Design review of an antibody Fv against a HicA family toxin

The target was an addiction module toxin of the HicA family, from Cyanophyceae. Its sequence was: MPKLPRISGSEAVKALGRMGFYLDRQTGSHAVLKKPLVNESEEPCGEVVCVVPLHRELKTGTLAGVLKQAQVNPEEFISNL

The site spanned one face of a helix, the neighbouring strands and nearby loops. All structures and binding outcomes described here were predicted computationally, and none was measured.

The starting Fv was: VH: QVQLQESGPGLVKPSETLSLTCTVSGFSVGAYFSHWVRQAPGKGLEWLGVISPNGNTYYNTPFTSRLTISVDTSKNQFSLKLSSVTAADTAVYYCARTAYTYFDHWGQGTLVTVSS VL: EIVLTQSPDFQSVTPKEKVTITCRASQSELSLIHWYQQKPDQSPKLLIKHDSTLVSGIPSRFSGSGSGTDFTLTINSLEAEDAATYYCQQHYKHTYTFGQGTKLEIK

Modelled complex:
Amino acid sequence: MPKLPRISGSEAVKALGRMGFYLDRQTGSHAVLKKPLVNESEEPCGEVVCVVPLHRELKTGTLAGVLKQAQVNPEEFISNL
Amino acid sequence: QVQLQESGPGLVKPSETLSLTCTVSGFSVGAYFSHWVRQAPGKGLEWLGVISPNGNTYYNTPFTSRLTISVDTSKNQFSLKLSSVTAADTAVYYCARTAYTYFDHWGQGTLVTVSS
Amino acid sequence: EIVLTQSPDFQSVTPKEKVTITCRASQSELSLIHWYQQKPDQSPKLLIKHDSTLVSGIPSRFSGSGSGTDFTLTINSLEAEDAATYYCQQHYKHTYTFGQGTKLEIK
């Protein structure tokens, strides 16, 4: 796990957006993001869901949890900031 | 090669239903978000609605009561029905796709005129 | 409801000049802006995605930038073929919104 930066919830949402997540809904202080998955035959095969707290600054442990839930490579995430 | 092509009648009478089909090739219609966008003569682009890979539909607010978007995966097609049309619905209609957030491929567009 | 407001609506431009088109979003902190070119009687064509990422095959004279609610498309040395209408677009939740368009014409 690379050292994660101290970023805002909204910055995390934008970075995940560049990685194929879209905003499904917002519940006040949290954003629910989804990324559709397709198999090699281009058929729907599920989705990944993650929840991002919309704090001005995310603790690195919170961000790490978001990335684990999103099933994204942390180094790839950092490159999308 | 990814392609989208609109088809349907170019003339529709007021109060009737505008019906268009988009035939896609080079990708599975069920793997992408399938959109309808229109452009009145001399005007800007207007997003009408979308059907997601999961089959959920989302419509632009002015059209929620008149618009239906559906998909036929066996024919690799999706369609638009817009009921109770008026002259204000005269436009070029585009089908288009997004993988996520941006429109990467568009059809050529088809002019639909609403006239008596 | 998201509204994207472009400026200017119309600009008459000279080849070789730098051209800047702006897009202001009514809500944007969670969403990215994409830019399209539409020539007369043609479908729109994606130029820039995710605020600033140039699409493959698009000339490097095009660039995008932005922060907060203000976004720009820049053409660093205008060519005659760049005469077109330009649209910004945002995806927010389940809604896709276009700006009203900016038409560029050659003097």

Binder residues are marked HC (heavy chain) or LC (light chain), and unmarked residues belong to the target. Numbering is sequential along each chain. Each round was compared with the reference, meaning the best design so far, initially the starting Fv.

Round 1 combined HC p.Phe33Met in CDR-H1 with LC p.Leu30Gln in CDR-L1. The phenylalanine had rested against target Pro36, and the leucine against Ser10, Val13 and Leu54. Predicted affinity was lower. No reliable pose emerged, but a polar amide may have suited the leucine's largely nonpolar patch poorly, and losing the aromatic ring may also have mattered.

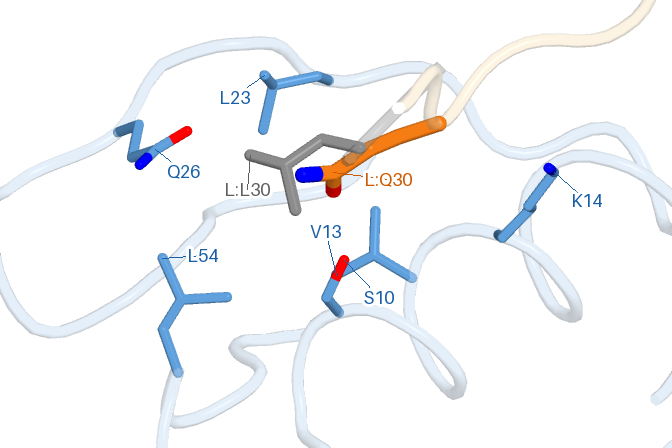
LC p.Leu30Gln is shown near Ser10, Val13 and Leu54, with the old side chain gray, the new one orange and target residues blue. The close-ups each come from a single predicted structure, whose polar contacts are dashed; the discussion ignores those that don't recur across predictions.

Round 2 paired LC p.Leu30Ile, at the same patch, with LC p.His50Asp in CDR-L2, where histidine had lain against Arg18. The variant underperformed in silico and could not be placed with confidence. An acid near arginine looked complementary, but any attraction may have been outweighed by lost ring contact or by isoleucine's different branching.

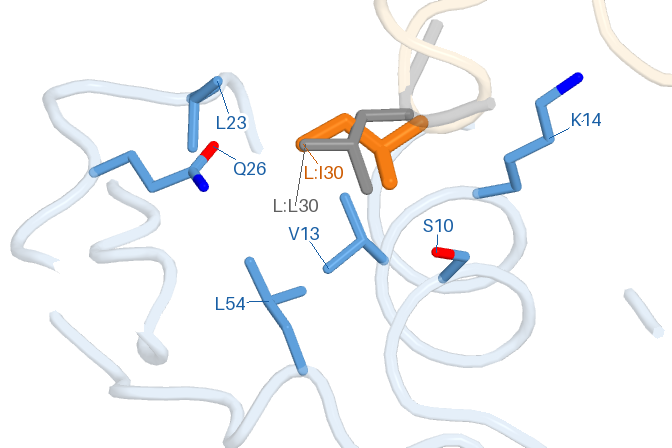
LC p.Leu30Ile is shown with target Ser10, Val13, Leu23 and Leu54.

Round 3 made two CDR-L1 edits, LC p.Glu29Met and LC p.Ser31Trp. The glutamate had grazed Ser10 and Lys14, while the serine had a backbone hydrogen bond with Lys14. The variant was predicted to bind more weakly. Its contacts were uncertain, though crowding by tryptophan or removal of negative charge near Lys14 could have been responsible.

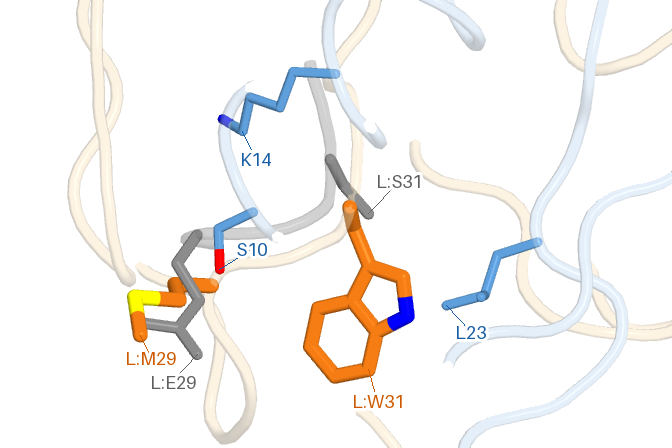
LC p.Glu29Met and LC p.Ser31Trp appear beside target Ser10, Lys14 and Leu23.

Round 4 tested HC p.Gly30Asn in CDR-H1, where glycine had only brushed Pro44. Predicted affinity was essentially unchanged, and the edit was not kept. The asparagine lightly touched Glu42 and Pro44, and the bond between LC Ser31 and Lys14 disappeared. This position apparently had room for a side chain but little to offer it.

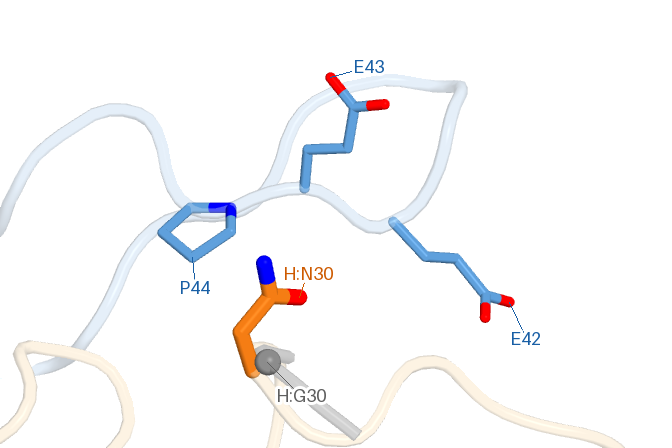
HC p.Gly30Asn is drawn with target Glu42, Glu43 and Pro44.

Round 5 introduced LC p.Leu32Asp and LC p.Asp51Gln. The CDR-L1 leucine had covered Lys14, Gly17 and Arg18 on the helix, and the CDR-L2 aspartate had formed a salt bridge with Lys14. The pair underperformed the reference in silico, leaving no dependable pose. Moving the acid probably sacrificed both nonpolar contact and a well-placed charge pair.

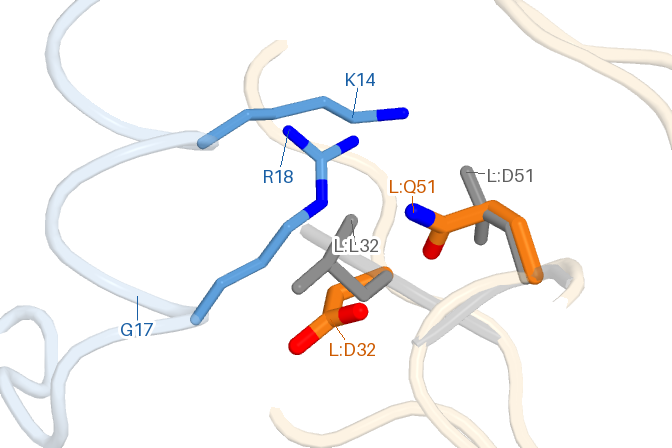
LC p.Leu32Asp and LC p.Asp51Gln are overlaid on the reference pose beside target Lys14, Gly17 and Arg18.

Round 6 tested HC p.Thr101Gln in CDR-H3, where threonine had made no consistent contact. Predicted affinity was higher, and this became the reference. Glutamine lay against Gly17 and hydrogen-bonded to the backbone of Gly17 and Phe21, although LC Ser31 lost its bond to Lys14. The longer side chain likely reached backbone groups that threonine could not.

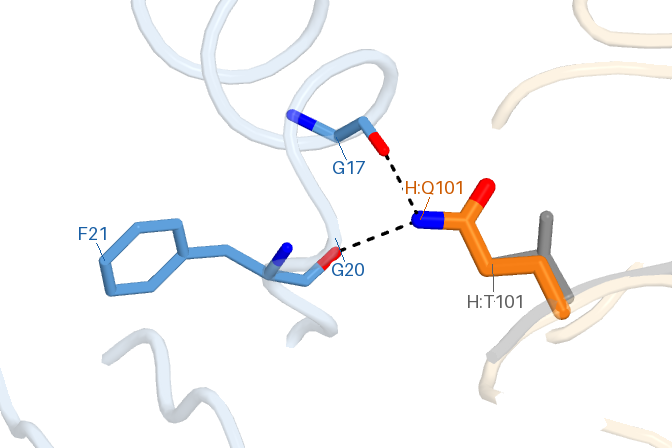
HC p.Thr101Gln is shown with target Gly17, Gly20 and Phe21.

Round 7 combined HC p.Phe27Tyr, at a CDR-H1 residue that had skimmed Glu42, with LC p.Asp51Ile, at the salt-bridge partner of Lys14. The variant was predicted to bind far more weakly. No trustworthy pose was available. A hydrophobic group replacing the acid beside a basic helix seemed the likelier cause, but the edits were not separated.

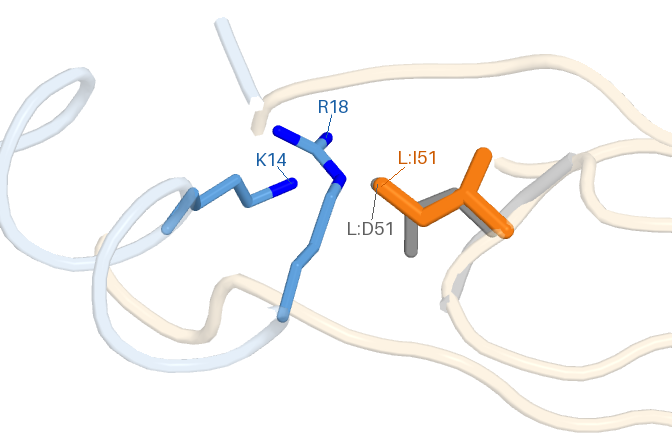
LC p.Asp51Ile is overlaid on the reference pose near target Lys14 and Arg18.

Round 8 made the single edit LC p.Leu32Tyr, at the leucine covering Lys14, Gly17 and Arg18. Predicted affinity was much lower. The new contacts could not be established, but the large, rigid ring probably did not fit so close to the helix. Together with the aspartate variant, this suggested a need for moderate size and nonpolar character.

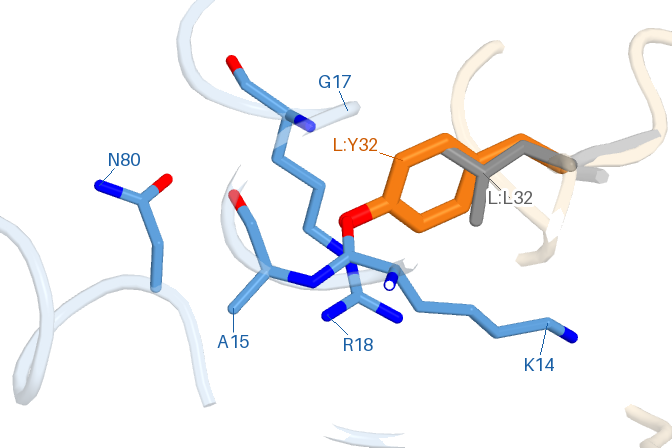
LC p.Leu32Tyr is superimposed on the reference pose with target Lys14, Gly17 and Arg18.

Round 9 brought together HC p.Phe33Tyr and LC p.Leu30Pro. In the starting design, the phenylalanine had met Pro36, and the leucine Ser10, Val13 and Leu54. The variant underperformed by a wide margin in silico and had no convincing pose. Proline may have distorted CDR-L1 and left the patch unfilled, though the added hydroxyl could also have contributed.

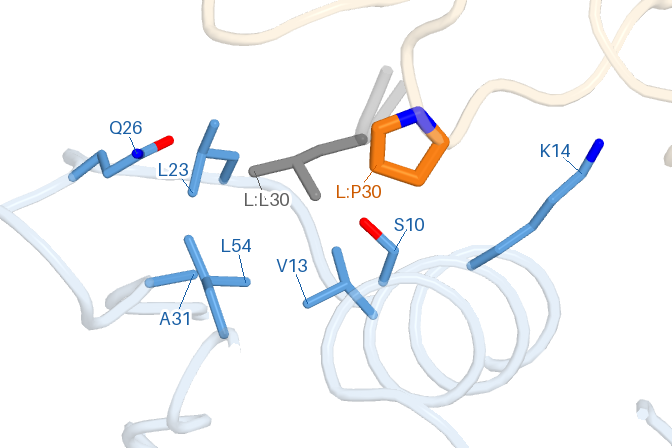
LC p.Leu30Pro appears with target Ser10, Val13, Leu23 and Leu54.

Round 10 tested HC p.Ser28Tyr in CDR-H1, where the reference's serine had made only glancing contact with Glu42. The variant was predicted to bind more weakly. Its placement was uncertain, but a bulky ring may have hindered the two loops from approaching each other.

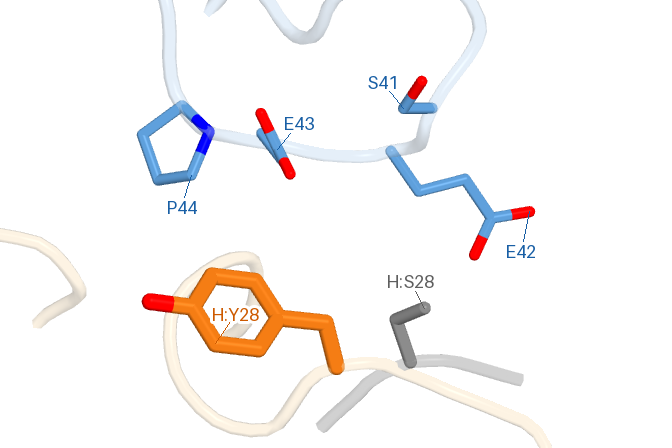
HC p.Ser28Tyr is drawn beside target Ser41, Glu42, Glu43 and Pro44.

Round 11 tested HC p.Tyr100Gly in CDR-H3, where tyrosine had pressed against Gly20 and Pro36. Predicted affinity was much higher, and the edit was carried forward. Glycine only brushed Tyr22, but HC Ala31 gained contact with Pro44 and HC Tyr32 hydrogen-bonded to Glu42, while LC Asp51 lost its salt bridge to Lys14. Removing the ring, or freeing the backbone, probably let the heavy chain settle better against the target. A residue that made contacts could thus still have been an obstacle.

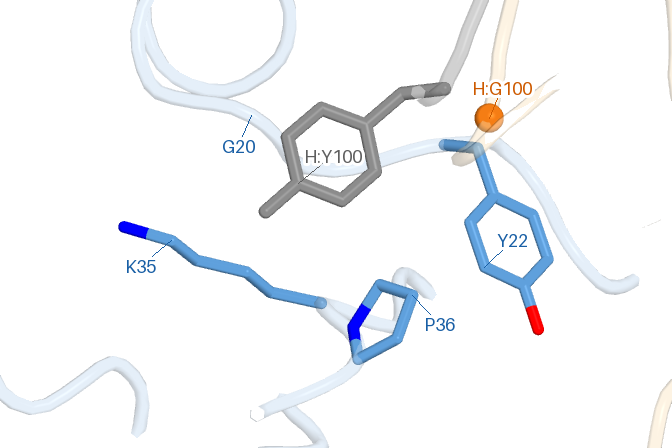
HC p.Tyr100Gly is shown with target Gly20, Tyr22 and Pro36.

Round 12 paired LC p.His50Thr with LC p.Tyr92His. The histidine had leaned on Arg18, and the CDR-L3 tyrosine had contacted Leu23 and hydrogen-bonded to Gln26. The variant outperformed the reference in silico and replaced it. LC Thr50 still met Arg18, whereas LC His92 had no lasting contact. HC Gln101 regained a backbone bond to Gly17 that had lapsed, and LC Leu30 lost touch with Val13. The smaller threonine may have eased the fit against the helix, although neither edit was tested alone.

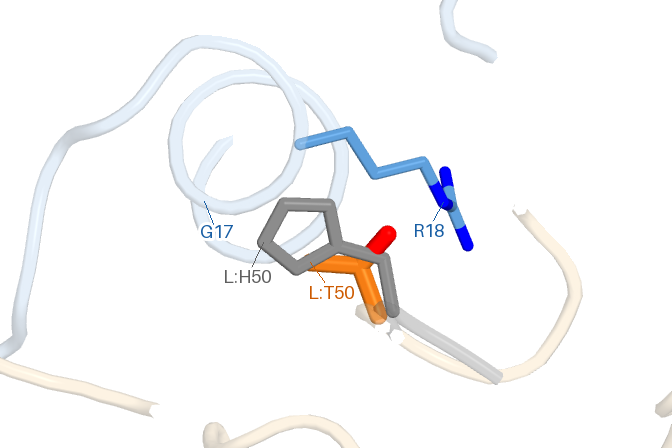
LC p.His50Thr appears beside target Gly17 and Arg18.

Round 13 made the edit HC p.Gln101His. The glutamine had bonded to the backbone of Gly17 and Phe21 and rested on Tyr22. The variant was predicted to bind much more weakly, with no reliable pose. Histidine presumably could not reproduce the reach and hydrogen-bond geometry of the flexible amide.

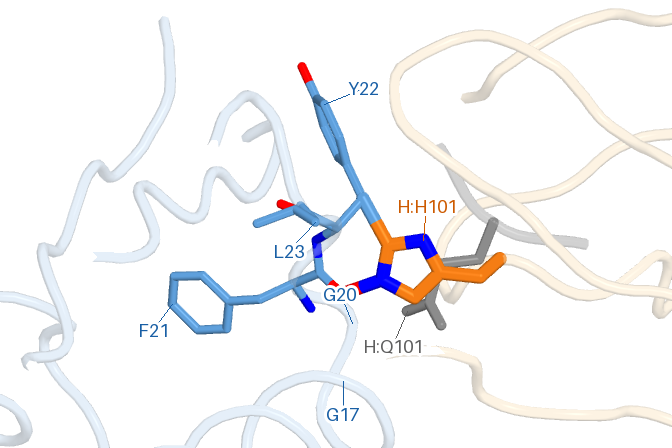
HC p.Gln101His is drawn with target Gly17, Phe21 and Tyr22.

Round 14 combined LC p.Leu30Ile with LC p.Thr50Arg. The leucine had touched Ser10, Leu23 and Leu54, and the threonine Arg18. Predicted affinity was far lower, and the interface was unresolved. A long cationic side chain facing Arg18 plausibly caused repulsion and crowding. Isoleucine had also featured in round 2, however, so it may have shared the cost.

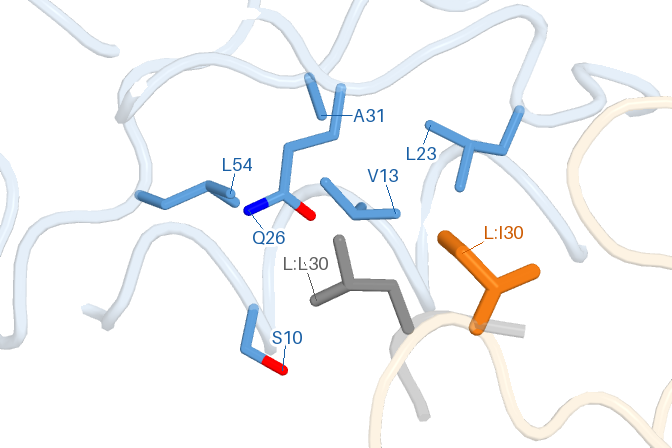
LC p.Leu30Ile is shown near target Ser10, Val13, Leu23 and Leu54.

Round 15 made two CDR-L3 edits, the reversion LC p.His92Tyr and LC p.Lys93Leu. The histidine had lacked a stable partner, and the lysine had lain against Leu23. The variant was predicted to bind more tightly and became the reference. LC Tyr92 again contacted Leu23 and hydrogen-bonded to Gln26, and LC Leu93 met both Leu23 and Arg25, while HC Ala31 lost a contact with Val38. Fuller coverage of the strand likely helped, but the gain could not be assigned to either edit.

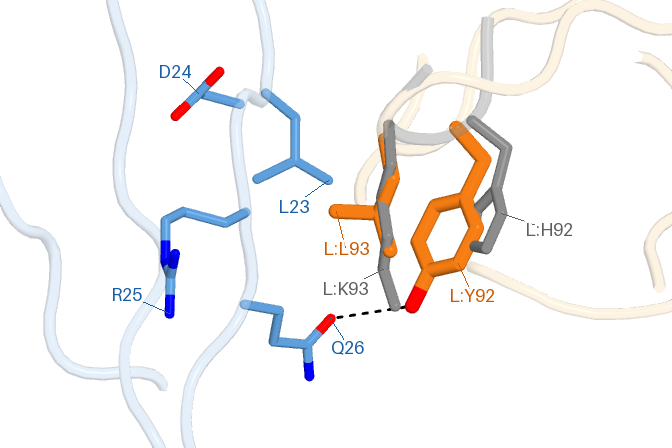
LC p.His92Tyr and LC p.Lys93Leu appear with target Leu23, Asp24, Arg25 and Gln26.

The round 15 design was the best overall, with a confidently modelled interface and much higher predicted affinity than the start. It carried HC p.Tyr100Gly, HC p.Thr101Gln, LC p.His50Thr and LC p.Lys93Leu. Its sequence was: VH: QVQLQESGPGLVKPSETLSLTCTVSGFSVGAYFSHWVRQAPGKGLEWLGVISPNGNTYYNTPFTSRLTISVDTSKNQFSLKLSSVTAADTAVYYCARTAGQYFDHWGQGTLVTVSS VL: EIVLTQSPDFQSVTPKEKVTITCRASQSELSLIHWYQQKPDQSPKLLIKTDSTLVSGIPSRFSGSGSGTDFTLTINSLEAEDAATYYCQQHYLHTYTFGQGTKLEIK

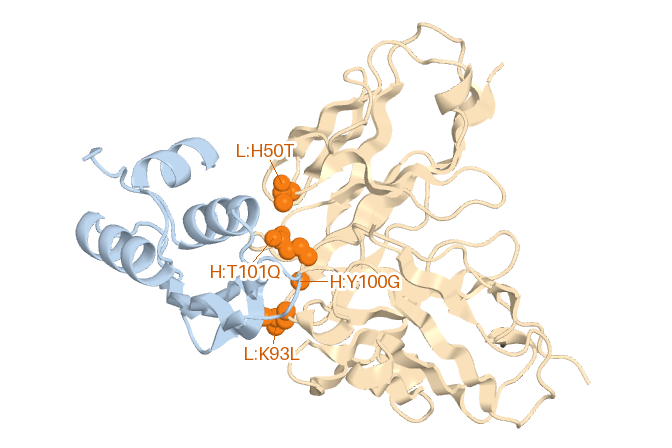
The final complex is shown with the target pale blue, the binder pale orange and side chains that differ from the start as orange spheres.

At the centre of the site, the predictions favored glutamine at HC 101, bonding to the backbone of Gly17 and Phe21, with glycine beside it at HC 100. Along the helix they favored leucine at LC 32. Single edits supported these three choices. Paired edits pointed less firmly to leucine at LC 30 for the nonpolar patch, a small neutral threonine at LC 50, and aspartate at LC 51, which finally formed its salt bridge with Arg18.

On the strand from Tyr22 to Gln26, the favored design offered aromatic and nonpolar surface through HC Phe33, LC His91, LC Tyr92 and LC Leu93, with hydrogen bonds from LC His91 to the Leu23 backbone, LC Tyr92 to Gln26 and LC His94 to Asp24. The loop from Glu42 to Pro44 was met by HC Phe27 and the small HC Ser28 and HC Ala31. The predictions disfavored tyrosine at HC 28, HC 100 or LC 32 and histidine at HC 101. More tentatively, they argued against a charge at LC 50, replacing LC Leu30 or removing the acid at LC 51.